Substitutions at the interface of a nanobody with TorR

The target was TorR, the bacterial transcriptional regulator of the torCAD operon, in a sequence that may cover just one domain. The site was a patch of strands and adjoining loops, with hydrophobic side chains bordered by polar and acidic ones.

Target sequence: MKLTKAEYELLVAFSSHPNVVLSRERILNMLSHRVEAPNDRTIDVLIRRMRSKMEVDPKNPQIFVTVHGEGYMFAGD

Starting nanobody: DVQLQESGGGLVQAGGSLRLSCAASGSTNPVTMMGWWRQAPGKEREFVARITTGGRATLADSVKGRFTISIDSAENTLALQMNRLKPEDTAVYYCFANIGTLYWGQGTQVTVSS

Backbone model:
Amino acid sequence: MKLTKAEYELLVAFSSHPNVVLSRERILNMLSHRVEAPNDRTIDVLIRRMRSKMEVDPKNPQIFVTVHGEGYMFAGD
Amino acid sequence: DVQLQESGGGLVQAGGSLRLSCAASGSTNPVTMMGWWRQAPGKEREFVARITTGGRATLADSVKGRFTISIDSAENTLALQMNRLKPEDTAVYYCFANIGTLYWGQGTQVTVSS
Repeated sequence: MKLTKAEYELLVAFSSHPNVVLSRERILNMLSHRVEAPNDRTIDVLIRRMRSKMEVDPKNPQIFVTVHGEGYMFAGD
Repeated sequence: DVQLQESGGGLVQAGGSLRLSCAASGSTNPVTMMGWWRQAPGKEREFVARITTGGRATLADSVKGRFTISIDSAENTLALQMNRLKPEDTAVYYCFANIGTLYWGQGTQVTVSS
């Protein structure tokens, strides 16, 4: 599996905080000095890319889970 | 509208046991995973346990060996058996369910007295 730098940094951020609800704002802060010019759209795009690479069914994610009204959670082991 | 209904909370002495239940209803999408968070006063929400409908469970280190999570996928009902309870387990326990996106309930209070 091949990850871009941005995808790698996202994975590191999430895997360091498994099972924790992370808002887009918190994810942006975690990436702000590791990925050039991140924003809310960047987070959603990166999540979609990670799902396409790592989820069995990206339309029904089990690893990068959307938490209604709050953000995302990493449910990986 | 998805509804998550927690039950089984209450007051128990340290060393005691409680069994929490959660029923997910009103969803047109399949439930793929359910679990529990908890939140004590003045603290951030803390992961407790989750289980997939295939039976694969993950528990937080702080509750491993004491708590058991199970799911009846036919009825979309979740149980958390909590044994050897400690005052540190005192919190509001929230059920959550993944139905394409993850929703959570209103919570049930668990209070463990010393």

All structures and binding outcomes here were computed predictions, and none was measured. Numbering runs sequentially along each chain and follows no antibody scheme.

In the starting model, the binder's CDR3 lay along target residues V65 to H68, with L102 making backbone hydrogen bonds to T66 and H68. From CDR2, R50, R56 and T58 converged on target D77, while T32 in CDR1 met target Q62. The framework took part too: W37 rested on target V21 and M73, F47 on N19, and R45 and W104 engaged E70. Each trial modified the best design so far, called the parent.

Trial 1, T32P/N98K, was predicted to weaken binding greatly. Binder T32 had hydrogen-bonded to target Q62, and N98 in CDR3 to the backbone of target P61. The variant docked differently, with P32 against target M54 and F74 and K98 salt-bridged to D77. Neither substitution could be blamed individually.

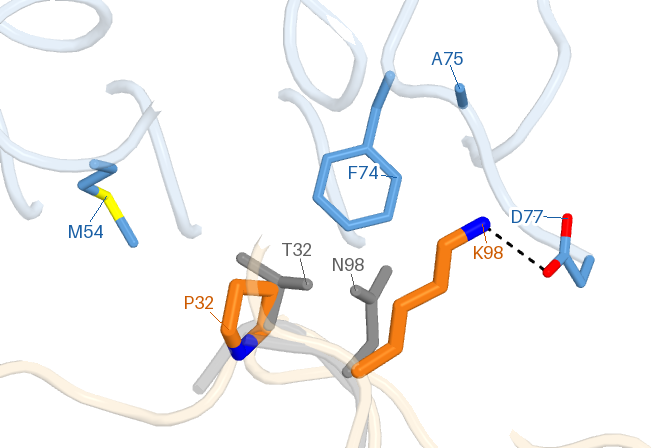
T32P/N98K near target M54, F74, A75 and D77, with the old binder laid onto the new pose, old side chains gray, new ones orange and target residues blue. Only one of the repeated predictions is pictured each time, with dashes for its possible hydrogen bonds; the text follows the consensus of the predictions, so the two can differ.

Trial 2, R50H in CDR2, gave much lower predicted affinity. The arginine had hydrogen-bonded to target N19 and the A75 backbone, leaned on A75 and formed a salt bridge with D77. With histidine, no reliable binding mode emerged. A shorter, mostly neutral side chain probably could not span these partners.

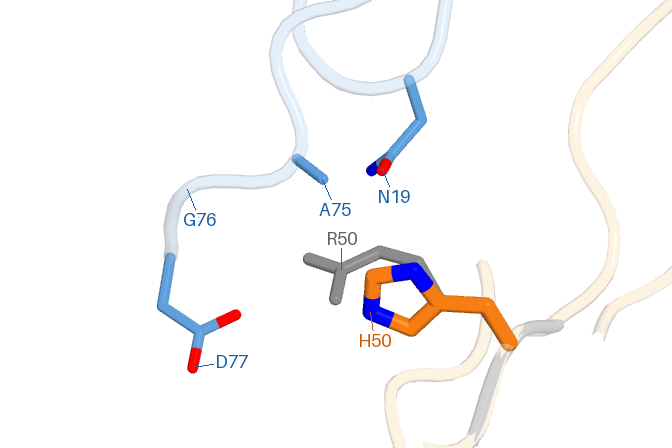
R50H laid onto the parent's pose, beside target N19, A75, G76 and D77.

In trial 3, Y103F in CDR3 left predicted affinity about the same, and the parent was retained. Both rings lay against target H68, suggesting that the hydroxyl contributed little.

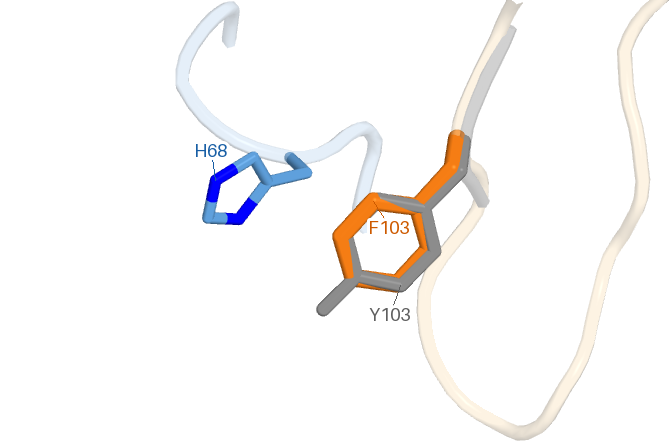
Y103F beside target H68.

Trial 4, T32I, was strongly disfavored by the calculation. Isoleucine touched target N60 and Q62 but could not make threonine's hydrogen bond to Q62. A bulkier, wholly nonpolar group may have been a poor match for this polar loop.

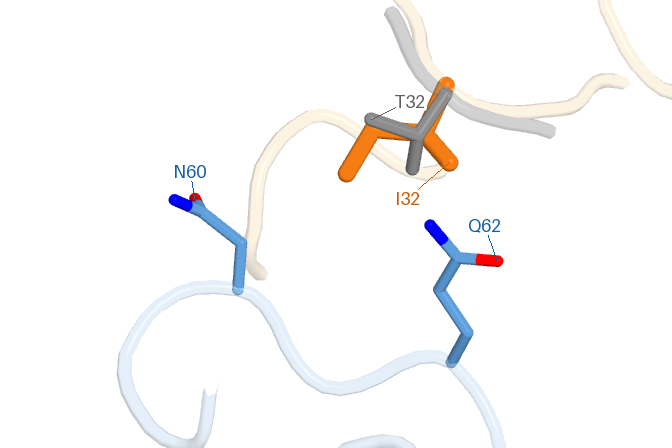
T32I beside target N60 and Q62.

With G100L/L102S in trial 5, predicted affinity fell steeply. In the parent's CDR3, G100 had only grazed target N60 and P61, while L102 had nestled against V65 and V67. The variant could not be placed with confidence. Crowding at 100 or a polar group facing the valines could have been responsible.

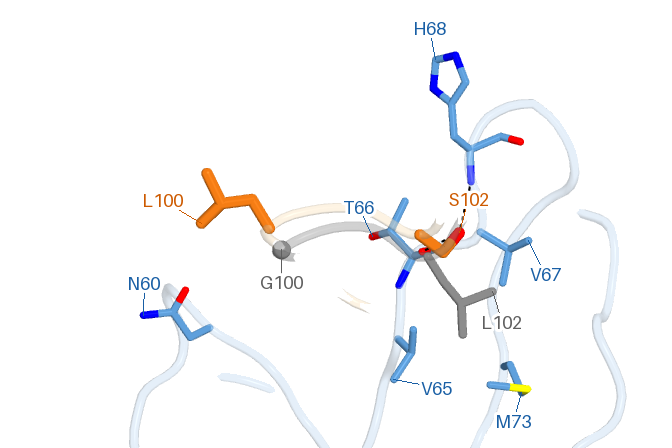
G100L/L102S with target N60, V65 to H68, and M73.

Trial 6, R50I, was predicted to weaken binding severely, and it yielded no trustworthy complex. Isoleucine could offer none of arginine's polar bonds to target N19, A75 and D77. Taken with the histidine result, this pointed to a need for both reach and positive charge.

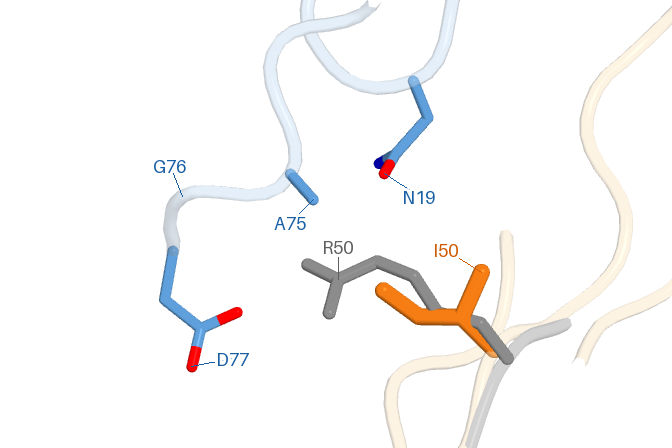
R50I laid onto the parent's pose, near target N19, A75, G76 and D77.

In trial 7, R56Q lowered predicted affinity. This CDR2 arginine had formed a salt bridge with target D77, whereas glutamine found no lasting partner. The aspartate seemed to reward a second positive charge alongside binder R50.

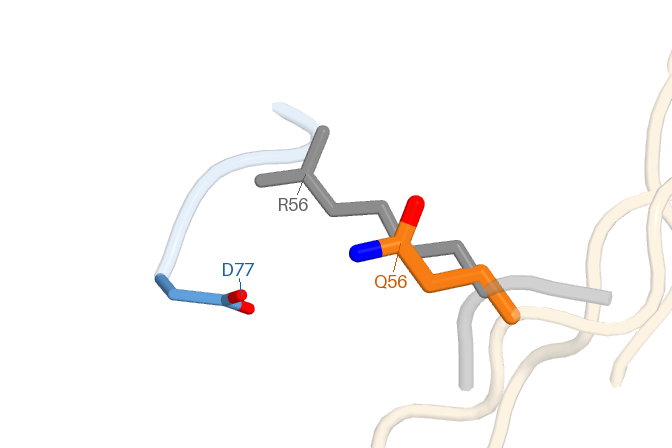
R56Q and target D77.

The calculation disfavored Y103L in trial 8. Leucine did not keep the ring's contact with target H68. Binder T101 gained a hydrogen bond to the H68 backbone, but L102 lost its own, and T32 lost its bond to target Q62. A large ring at 103 may have helped hold CDR3 in position.

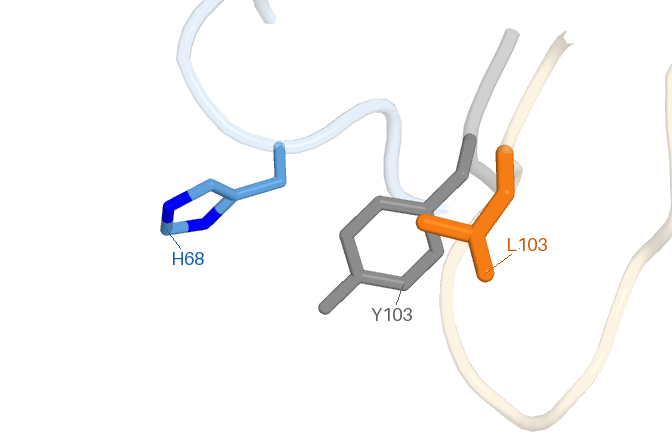
Y103L beside target H68.

Trial 9, G100A, was predicted to weaken binding. Like glycine, alanine only brushed target N60 and P61, although binder T32 lost its hydrogen bond to Q62. The local contacts did not explain the result; perhaps the loop needed glycine's backbone freedom.

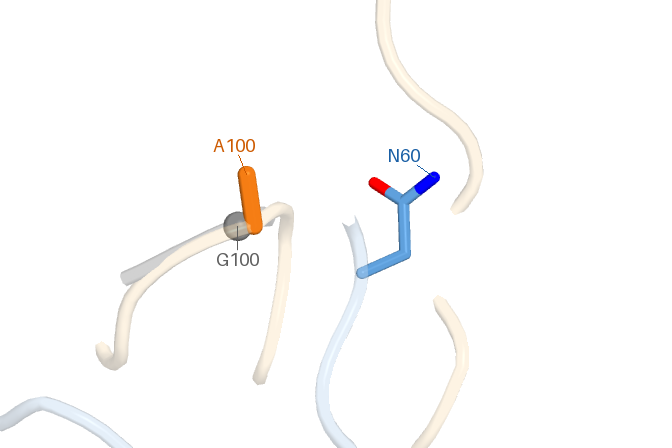
G100A near target N60.

Predicted affinity was far lower for R56E/N98T in trial 10, and the docking was uncertain. Glutamate put a negative charge where arginine had paired with target D77, and threonine may have been too short to keep asparagine's bond to the target P61 backbone. Their separate costs were unknown.

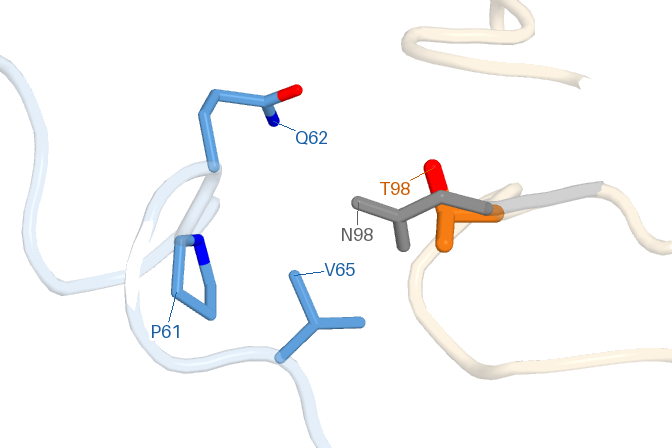
N98T, with the variant laid onto the parent's pose, near target P61, Q62 and V65.

Trial 11, R56W/Y103H, was heavily disfavored by the calculation. It removed a charge facing target D77 and put a smaller, more polar ring where tyrosine had met H68. No dependable pose remained to show which mattered more, and the starting design was still the parent.

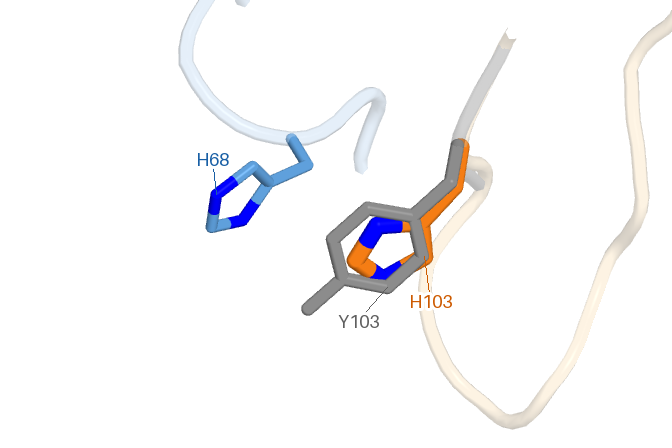
Y103H beside target H68.

Trial 12, M33F in CDR1, was predicted to strengthen binding and became the parent. Methionine had scarcely reached target M73, whereas phenylalanine settled against Q62, V65, M73 and A75. The broad, rigid ring probably covered a largely hydrophobic surface that had been underused. Binder R50 also gained a hydrogen bond to the target G76 backbone. Binder T32 lost its bond to Q62, so that bond was evidently dispensable here.

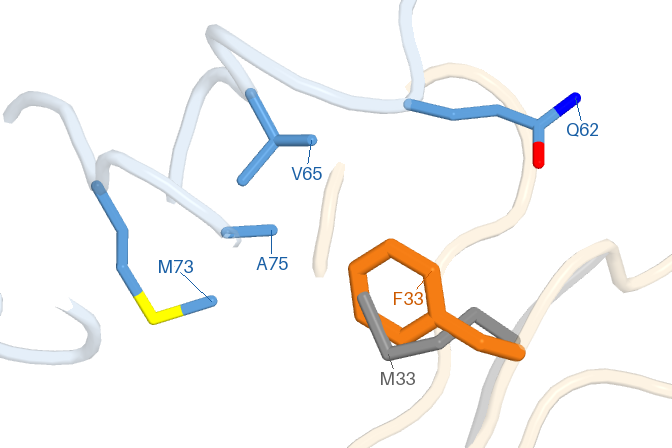
M33F among target Q62, V65, M73 and A75.

In trial 13, F33Y/L102N sharply lowered predicted affinity, leaving no credible pose. Both substitutions added polar groups where the parent had met hydrophobic target residues, V65 and M73 for F33, and V65 and V67 for L102. Burying such groups without partners may have been costly, though neither was tested alone.

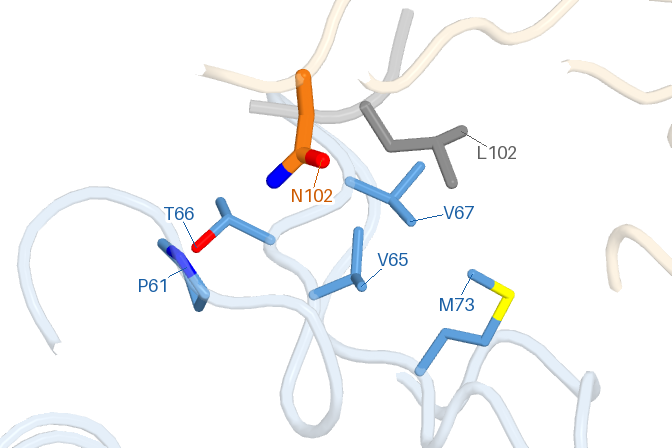
L102N with target P61, V65, T66, V67 and M73.

Trial 14, T28D/T58R, gave higher predicted affinity, and both substitutions were carried forward. At 58, a hydrogen bond to target D77 gave way to a salt bridge and close packing with it. Binder W37 also gained a hydrogen bond to the target N19 backbone, and L102 reached target M73. Position 28 in CDR1 had no persistent contact before or after, so the arginine was the likelier cause, but no variant isolated it.

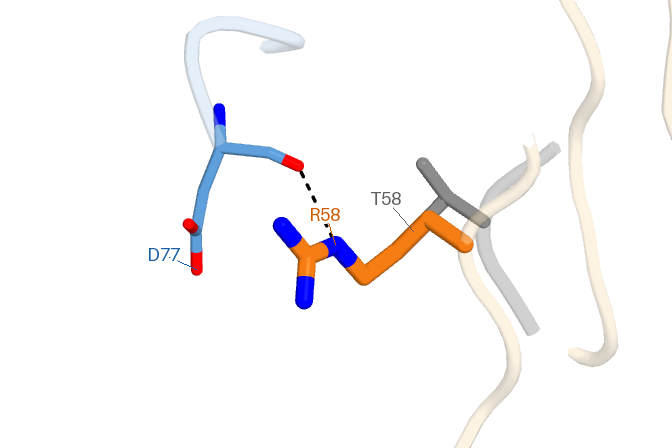
T58R and target D77.

Trial 15 applied T32I to this parent and was predicted to weaken binding. Isoleucine again added target N60 to the Q62 contact, while the newly acquired contacts of binder W37 and L102 disappeared. Since T32 had already lost its hydrogen bond, the penalty more likely reflected isoleucine's bulk or nonpolar character.

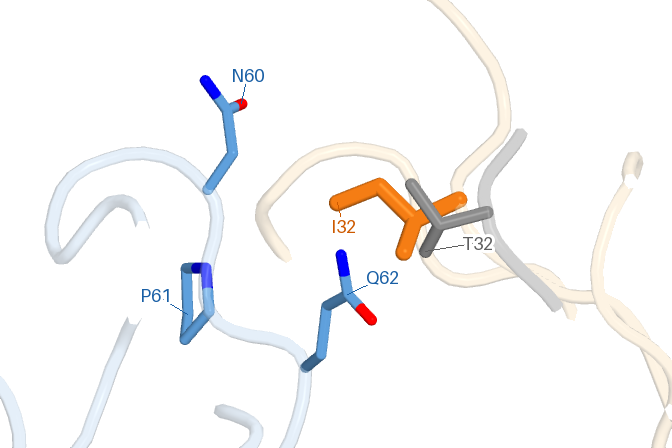
T32I near target N60, P61 and Q62.

Trial 16, L102A, was favored by the calculation and became the parent. Alanine kept the backbone bonds to target T66 and H68 and the contact with V67, giving up V65 and M73. Binder F96 in CDR3 now lay against target V67 and M73, and W37 traded packing with target V21 for N19. Binder F33 lost contact with M73, and R45 its salt bridge to E70. The smaller side chain may have let the binder reseat, with F96 taking over hydrophobic surface.

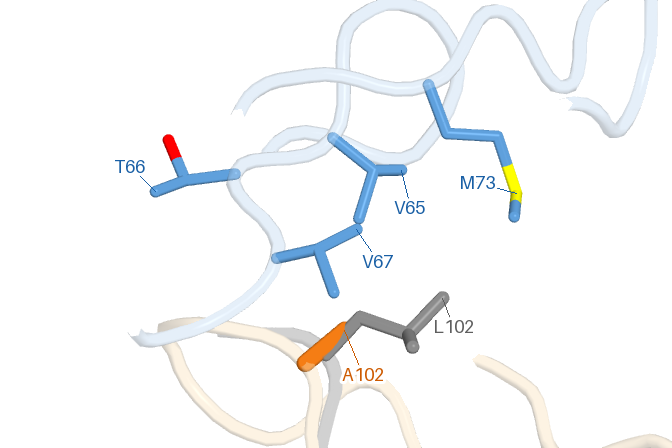
L102A beside target V65, T66, V67 and M73.

In trial 17, Y103F made no appreciable difference to predicted affinity and was not kept. Either ring again rested on target H68.

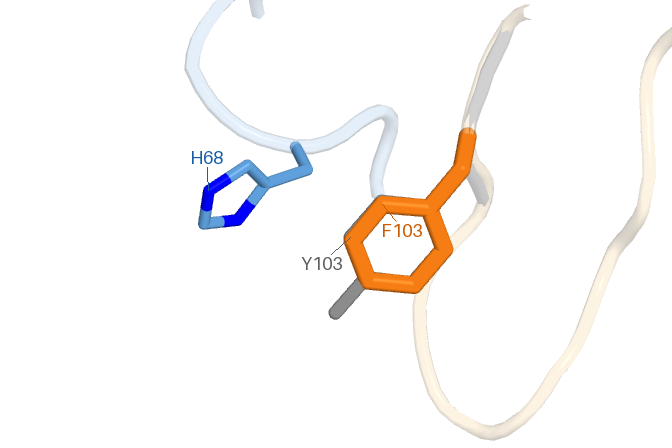
Y103F next to target H68.

The best design was therefore T28D/M33F/T58R/L102A, with a confidently modelled interface and much higher predicted affinity than the start.

Final nanobody: DVQLQESGGGLVQAGGSLRLSCAASGSDNPVTFMGWWRQAPGKEREFVARITTGGRARLADSVKGRFTISIDSAENTLALQMNRLKPEDTAVYYCFANIGTAYWGQGTQVTVSS

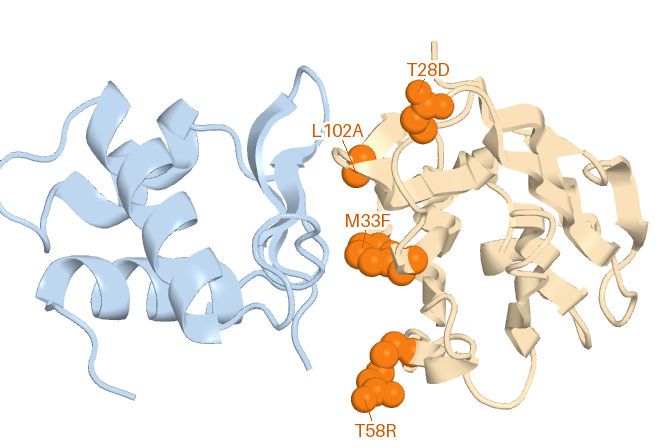
The whole final complex, with the target pale blue, the binder pale orange and side chains that differ from the start as orange spheres.

Overall, the predictions favored positive charge around target D77. Binder R50, which also bonded to target N19 and A75, tolerated neither replacement, and R58 supplied another salt bridge. Arginine was preferred at 56 in the starting design, although it made no steady contact in the final one. Over target V65, V67, M73 and A75, the favored design placed aromatic side chains, F33, W37 and F96, with a small alanine at 102 preserving the backbone pairing to T66 and H68. Either tyrosine or phenylalanine at 103 suited target H68. Binder F47, N98, T101 and W104 completed the interface, but like W37 and F96 they were never varied alone.

The calculation disfavored isoleucine in place of T32, even a methyl group added at G100, leucine at 103, and removal of the CDR2 arginines. Serine and asparagine at 102 also looked best avoided, with the caution that each was tried only alongside another substitution.